# Nanobody swaps against a DUF6504 domain-containing protein from Syntrophomonadaceae

Target sequence: MSKLRHQTLQVSCNDQGSPSCLQKDQQTAQVEQVLDCWRDTGCWWEGESEKLFYRLSLDNGAVVEIYRDMEAHTWVLYKVYD

Starting nanobody (VHH): QVQLQESGGGLVQAGGSLRLSCAASGSSYSFFYMGWYRQAPGKQREFVAISPGLMTIYAGSVKGRFTISRDNAKNTVYLQMNSLEPEDTAVYYCNVDDNNGNYWGQGTQVTVSA

Folding the sequences together gives this model.
């Protein structure tokens, strides 16, 4: 069961530019696999920015979706799958 | 501070090909993504193709005709544009992100004549 989060996080990328480590509130998780990557403009009619989404599997067993806000240049934890 | 140098634009007849290049310098980090957007006169800038890491994502209107590629050793991104149509006429902008900042090139004009 997934839950929406919309929480700011820090993301490190590896030498190939792929997300490799996620950090939030002093907790970290390593990315095991990038499962999917897609672009979404969201609710553009309300001024929502373009986002680059990733679905990731993590070393703590979680699957998450994160996005890079292309206008604010920040990372957001969007969804956590149970 | 990241500096971008774009090249490869020009005038070409419909059905022709062009290859754009954008070399990035001045970053001490790997680029999270490198890519291309374009803007036709009187229109909003639109997405063309991006390469986050080694993955590729294309706008539907160019898929199958355009190919993005990266040479990470040179911090250079390329756009091979085949089967060009007059509707591809635009200024093409290089866009890169080193996870600390997002950077835009000055643009290179691509003009496709009927």
């Amino acid at each position: 069961m997934s839950k929406l989060r919309h929480q700011t996080l820090q993301v490190s990328c590896n030498d190939q530019g792929s997300p490799s480590c996620l950090q939030k509130d002093q907790q970290t998780a390593q990315v095991e696999q990038v499962l999917d990557c897609w672009r979404d403009t969201g609710c553009w009619w309300e001024g929502e920015s373009e986002k680059l989404f990733y679905r990731l599997s993590l070393d703590n067993g979680a699957v998450v979706e994160i996005y890079r806000d292309m206008e604010a240049h920040t990372w957001v934890l969007y969804k956590v799958y149970d | 501070q990241v500096q971008l140098q774009e090249s490869g634009g020009g005038l070409v007849q419909a059905g022709g090909s062009l290859r754009l290049s954008c070399a990035a310098s001045g970053s001490s980090y790997s680029f999270f993504y490198m890519g291309w957007y374009r803007q036709a006169p009187g229109k909003q800038r639109e997405f063309v193709a991006i390469s986050p890491g080694l993955m590729t994502i294309y706008a539907g209107s160019v898929k199958g005709r355009f190919t993005i590629s990266r040479d990470n050793a040179k911090n250079t991104v390329y756009l091979q544009m085949n089967s060009l149509e007059p509707e591809d006429t635009a200024v093409y902008y290089c866009n890169v992100d080193d996870n600390n900042g997002n950077y835009w090139g000055q643009g290179t004009q691509v003009t496709v004549s009927a």

The site on this DUF6504 protein combines a loop, Asn14 to Ser18, with strand residues including Val11, Cys13, Cys37, Trp38, Arg39, Leu52, Tyr54, Arg68, His73 and Trp75. Glu50 and Met70 contribute from other loops. The nanobody meets this surface with all three CDRs and some framework.

All structures and binding outcomes here are computed predictions, and none comes from an assay. Numbering is sequential along each chain rather than by an antibody scheme. Every swap is in the nanobody and is compared with the working design, the best one up to that point.

## S30T

S30T scores above the starting design. In CDR1, Ser30 rests against target Asp15 and hydrogen-bonds to its backbone. Threonine shows no such bond here but touches both Asp15 and Gln16, so its extra methyl may improve the fit against the loop. Thr30 joins the working design.

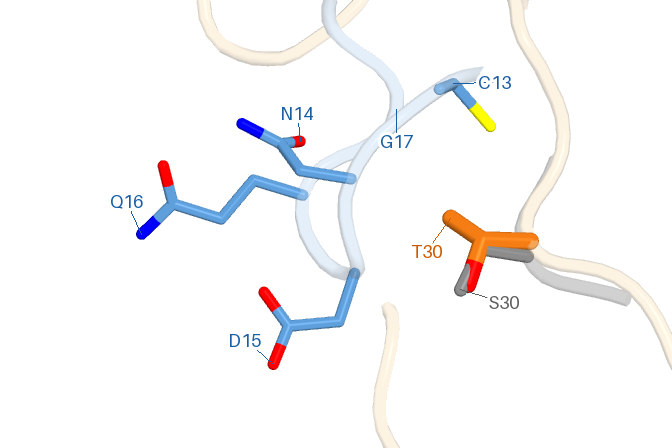
S30T beside target Asp15 and Gln16, with the old side chain gray, the new one orange and target residues blue. Dashes in these pictures mark polar contacts in a single prediction; the text follows the consensus of the predictions, so the two can differ.

## G53R

G53R is expected to be a much weaker binder. Gly53, in CDR2, only grazes target Gln16, Gly17 and Ser18, and the arginine variant cannot be placed reliably. There may be little room for a side chain so close to that loop.

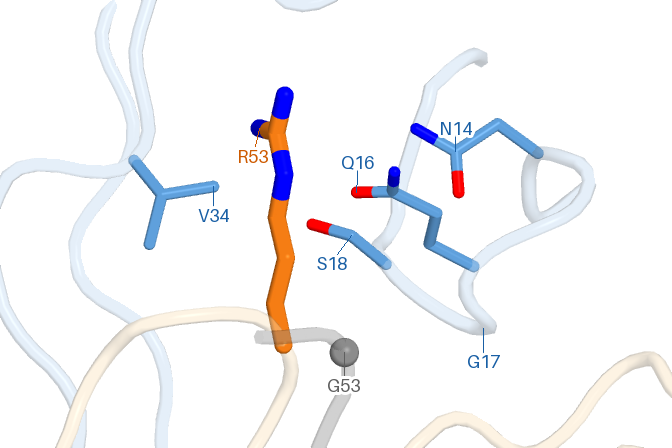
G53R with target Gln16, Gly17 and Ser18.

## L54G/I57T

The predicted effect of L54G/I57T is strongly negative. In CDR2, Leu54 leans on target Gln16, while Ile57 covers target Cys37, Trp38 and Arg39. Both swaps remove nonpolar surface, and no dependable binding geometry emerges. Either or both could be responsible.

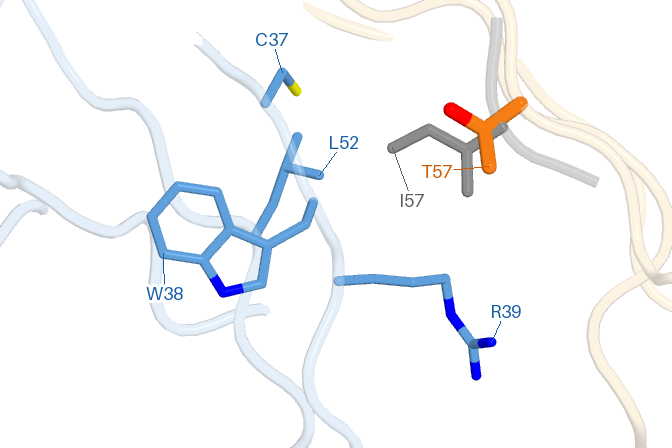
I57T with target Cys37, Trp38 and Arg39.

## F32N/L54G

F32N/L54G scores far below the working design. Phe32, in CDR1, sits against target Cys13 and Trp75, a nonpolar patch that a small amide probably suits poorly. The variant's placement is uncertain, and since Leu54 is also removed from its spot against target Gln16, the blame cannot be divided.

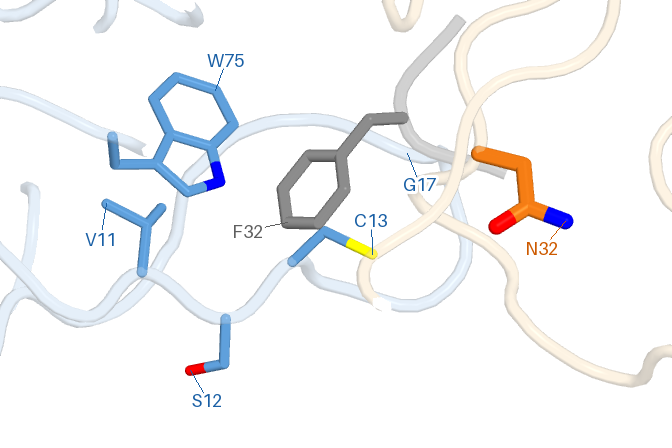
F32N, overlaid on the earlier pose, with target Cys13 and Trp75.

## F31E

F31E is predicted to diminish binding sharply, leaving no convincing complex. Phe31 only brushes target Gly17, so direct contacts don't explain this. The ring might instead support the shape of CDR1.

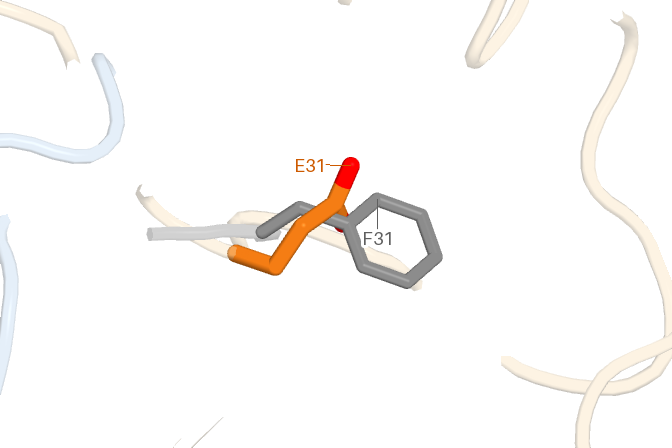
F31E, overlaid on the earlier pose, with no target residue near enough to draw.

## G53E

G53E is predicted to be highly deleterious. Glutamate, like arginine, gives no trustworthy arrangement where glycine skims target Gln16 to Ser18. With both charges failing, limited space or a need for glycine's backbone flexibility is a likelier cause than the sign of the charge.

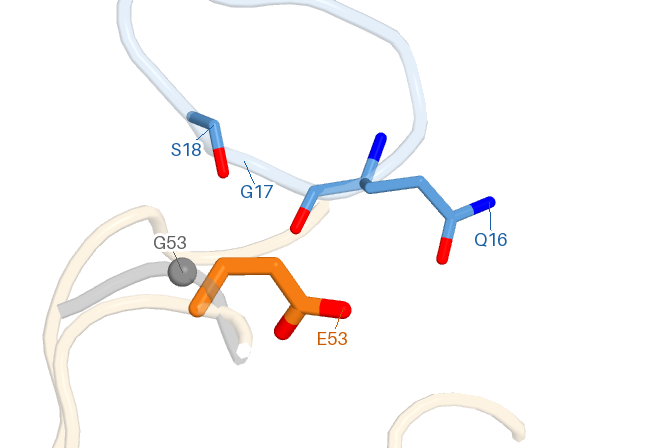
G53E with target Gln16, Gly17 and Ser18.

## F32Q/L54G

F32Q/L54G also falls far below the working design in predicted binding. Glutamine is longer than asparagine, but it is still a polar replacement for the ring against target Cys13 and Trp75, and the complex stays unresolved. L54G again confounds the reading: it appears in three failing designs, never alone.

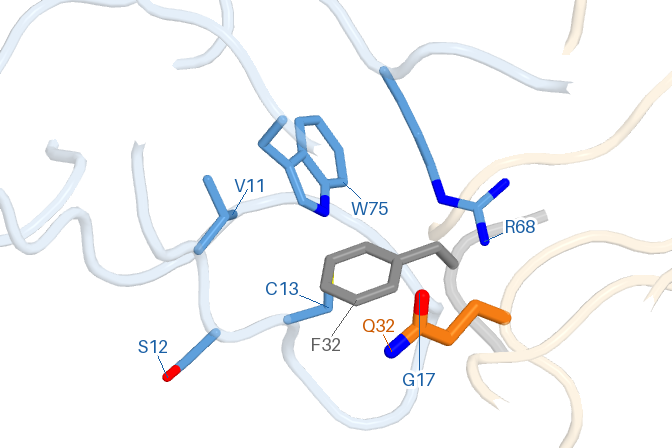
F32Q with target Cys13, Arg68 and Trp75.

## D97P

For D97P, the predicted effect is heavily negative. Asp97, in CDR3, forms a salt bridge with target Arg68. Proline removes the charge and restricts the backbone, and either change could explain why the nanobody no longer settles into a clear position.

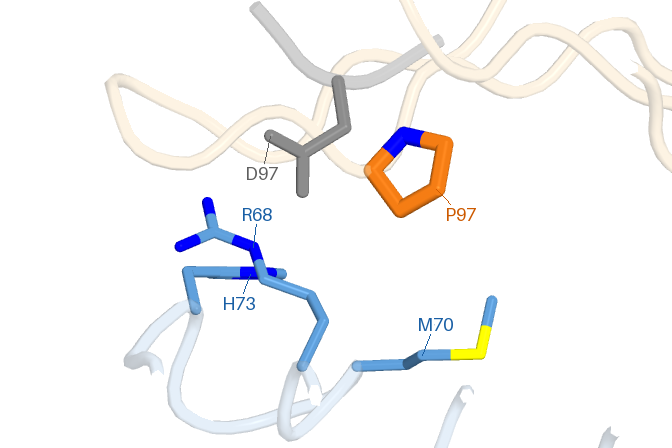
D97P, overlaid on the earlier pose, with target Arg68, Met70 and His73.

## P52D

P52D is expected to bind far more weakly. The nanobody's Pro52, in CDR2, nestles against target Cys37 and Leu52. Aspartate yields no reliable model of the complex, plausibly because it puts a charge on a greasy surface and gives up proline's rigidity.

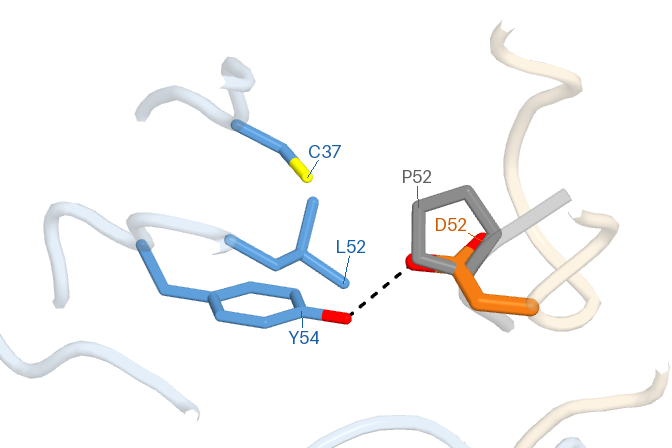
P52D with target Cys37, Leu52 and Tyr54.

## Y33V/N99Q

Y33V/N99Q is predicted to be roughly neutral. In CDR1, valine keeps Tyr33's contact with target Met70. In CDR3, Asn99 hydrogen-bonds to target Arg68, Trp75 and the Val11 backbone, whereas glutamine merely skims Arg68 and His73.

Elsewhere, Thr30 loses touch with target Asp15 and Gln16, Asp97 reaches target Met70, and the backbone of nanobody Asp98 bonds to target Arg68. These gains and losses may cancel. Neither swap is kept.

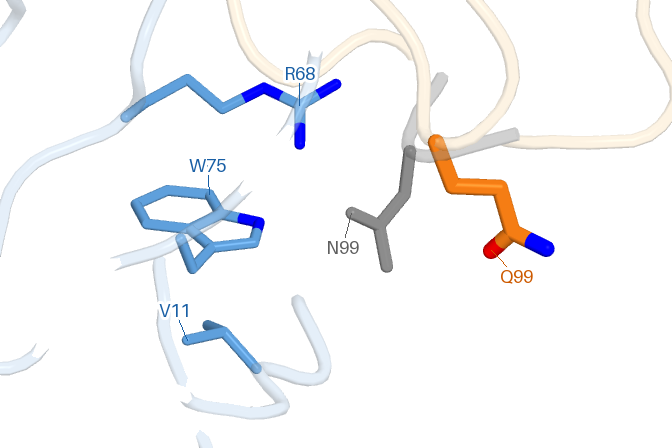
N99Q with target Val11, Arg68 and Trp75.

## Y33D

Y33D scores far below the working design. It puts a carboxylate where tyrosine lies against target Met70, and the binding mode becomes uncertain. Since valine is tolerated, at least alongside N99Q, this position seems to need nonpolar surface more than an aromatic ring.

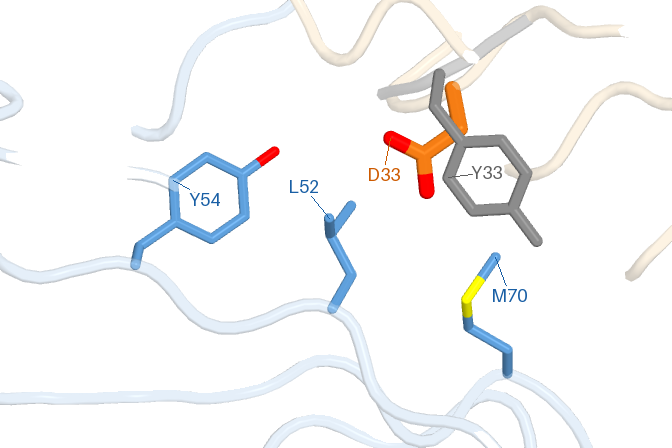
Y33D, overlaid on the earlier pose, with target Leu52, Tyr54 and Met70.

## D97F

D97F is predicted to be severely deleterious. Phenylalanine cannot form the salt bridge to target Arg68, and no credible complex results. Proline and phenylalanine are very different replacements, which points to their shared loss of the charge, though each could also fit badly.

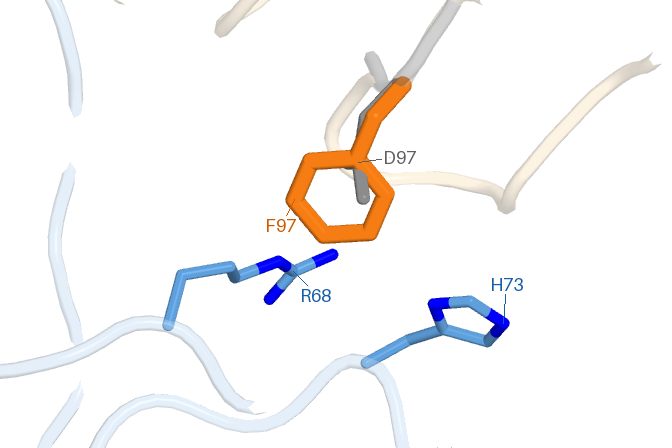
D97F, overlaid on the earlier pose, with target Arg68 and His73.

## P52Y

Expect a much weaker binder from P52Y. Tyrosine is far bulkier than the proline tucked against target Cys37 and Leu52, and its placement cannot be trusted. Together with P52D, this suggests a need for something compact and nonpolar, or for proline's backbone shape.

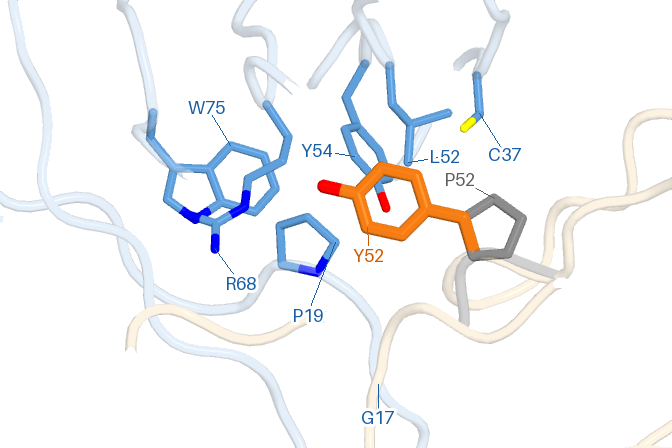
P52Y, overlaid on the earlier pose, with target Cys37, Leu52 and Tyr54.

## F32L

F32L is predicted to boost binding. Phenylalanine touches target Cys13 and Trp75, while leucine keeps Trp75 and trades Cys13 for Arg68. The nanobody's Tyr33 now reaches target Leu52 and its framework Tyr37 rests against target Glu50, although Leu54 slips off target Gln16.

A smaller hydrophobic side chain may let the neighboring surfaces sit closer. The working design now carries S30T/F32L.

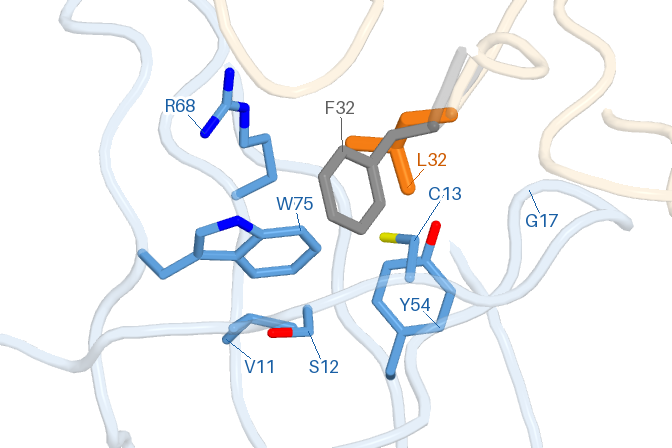
F32L with target Cys13, Arg68 and Trp75.

## G53T/M55G

G53T/M55G has a large negative predicted effect, with no well-defined complex. Threonine adds a branched side chain beside target Gln16 to Ser18, while glycine removes Met55's contact with target Val34 and Cys37. This fits the earlier trouble at position 53, but neither swap is isolated.

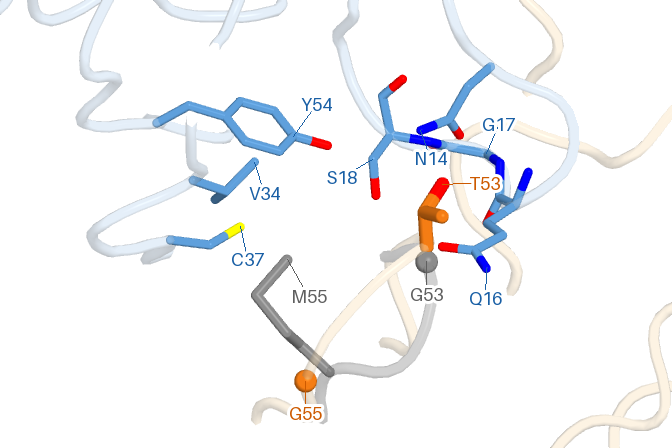
G53T/M55G, overlaid on the earlier pose, with target Gln16, Gly17, Ser18, Val34 and Cys37.

## L32D

L32D is predicted to diminish binding greatly. Leu32 lies against target Arg68 and Trp75, and although aspartate might seem a natural partner for arginine, the variant finds no stable placement in the prediction. Covering the tryptophan with nonpolar surface probably matters more.

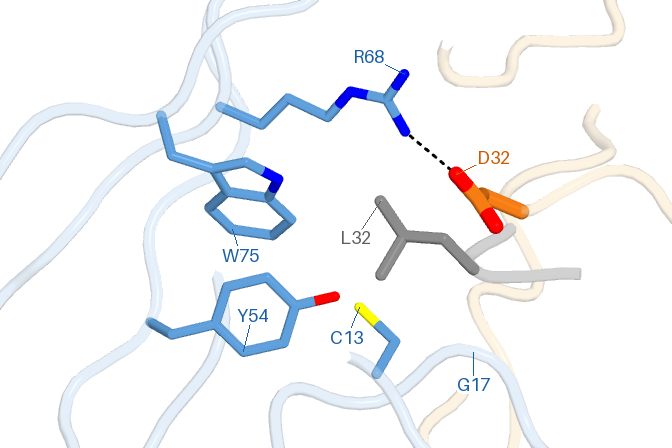
L32D with target Cys13, Arg68 and Trp75.

## G101S/N102S

G101S/N102S is predicted to be beneficial. In CDR3, Gly101 has no consistent target contact, and serine there lightly brushes target Arg68 and His73. Ser102 keeps asparagine's contact with His73 and adds a hydrogen bond to it.

That bond is a plausible contributor, but the swaps are only tested together. A hydrogen bond from Thr30 to the target Asp15 backbone, seen in some models of the working design, drops out. Both serines are carried forward.

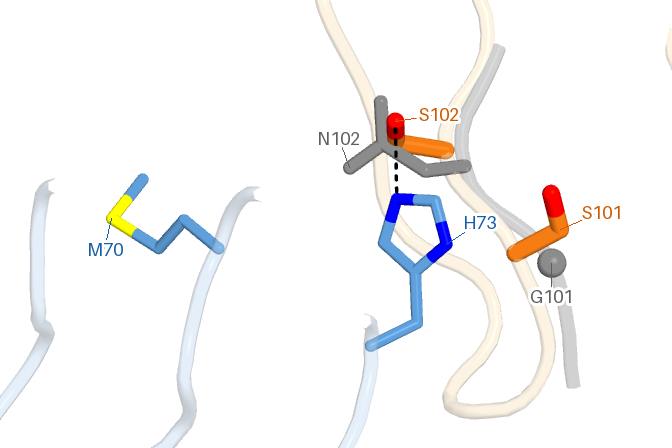
G101S/N102S with target Met70 and His73.

## S28T

S28T scores about level with the working design. Neither serine nor threonine at this CDR1 position makes lasting contact with the target. Thr30's bond to the target Asp15 backbone reappears without a clear benefit, and Ser28 stays.

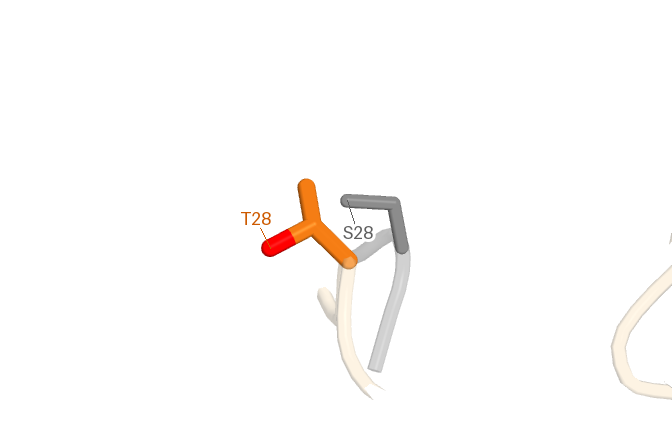
S28T, with no target residue close enough to show.

## L32I

The predicted effect of L32I is essentially neutral. Isoleucine keeps leucine's contacts with target Arg68 and Trp75 and also reaches Cys13. The patch appears to accept either aliphatic shape, and Leu32 is retained.

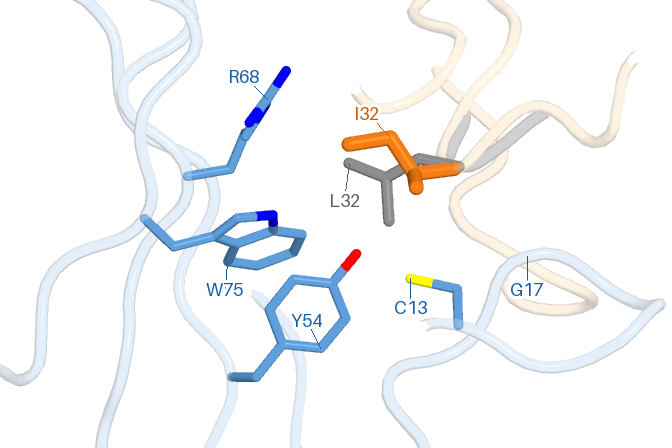
L32I with target Cys13, Arg68 and Trp75.

## The final design

The best design overall is S30T/F32L/G101S/N102S. It scores far above the start, and its interface is predicted with confidence.

Final sequence: QVQLQESGGGLVQAGGSLRLSCAASGSSYTFLYMGWYRQAPGKQREFVAISPGLMTIYAGSVKGRFTISRDNAKNTVYLQMNSLEPEDTAVYYCNVDDNNSSYWGQGTQVTVSA

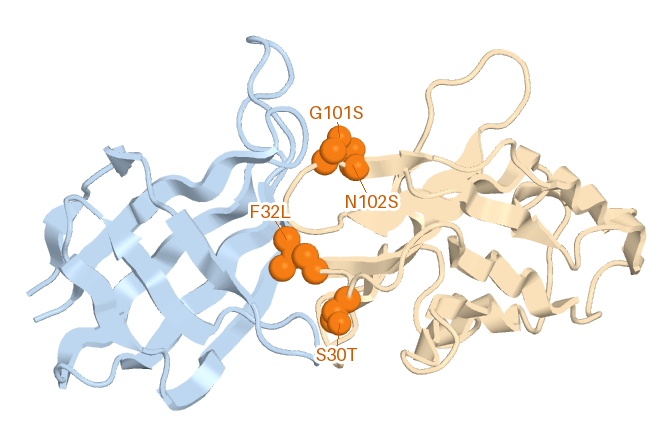
The final complex, with the target pale blue, the nanobody pale orange and side chains that differ from the start as orange spheres.

## What this target wants

The predictions favor a nonpolar core of modest-sized side chains. That means leucine or isoleucine at nanobody position 32 against target Arg68 and Trp75, proline at 52 against target Cys37 and Leu52, and nonpolar surface at 33 against target Met70. Leu54, Met55 and Ile57 extend the contact over target Gln16, Val34, Cys37 and Trp38, though their individual importance is untested.

Around that core, the models favor Asp97 paired with target Arg68, Thr30 against target Asp15, and serines at 101 and 102 near target His73. Asn99 bonds to target Val11 and Trp75 but can be replaced by glutamine alongside Y33V. Framework Tyr37 and Phe47, never varied, meet target Glu50 and Arg39 respectively.

The predictions argue against acidic residues at nanobody positions 31, 32, 33 and 52, bulk at 52, replacing Asp97, and stripping nonpolar side chains from CDR2. They also favor keeping Phe31 and Gly53, even though both make only slight contact with the target.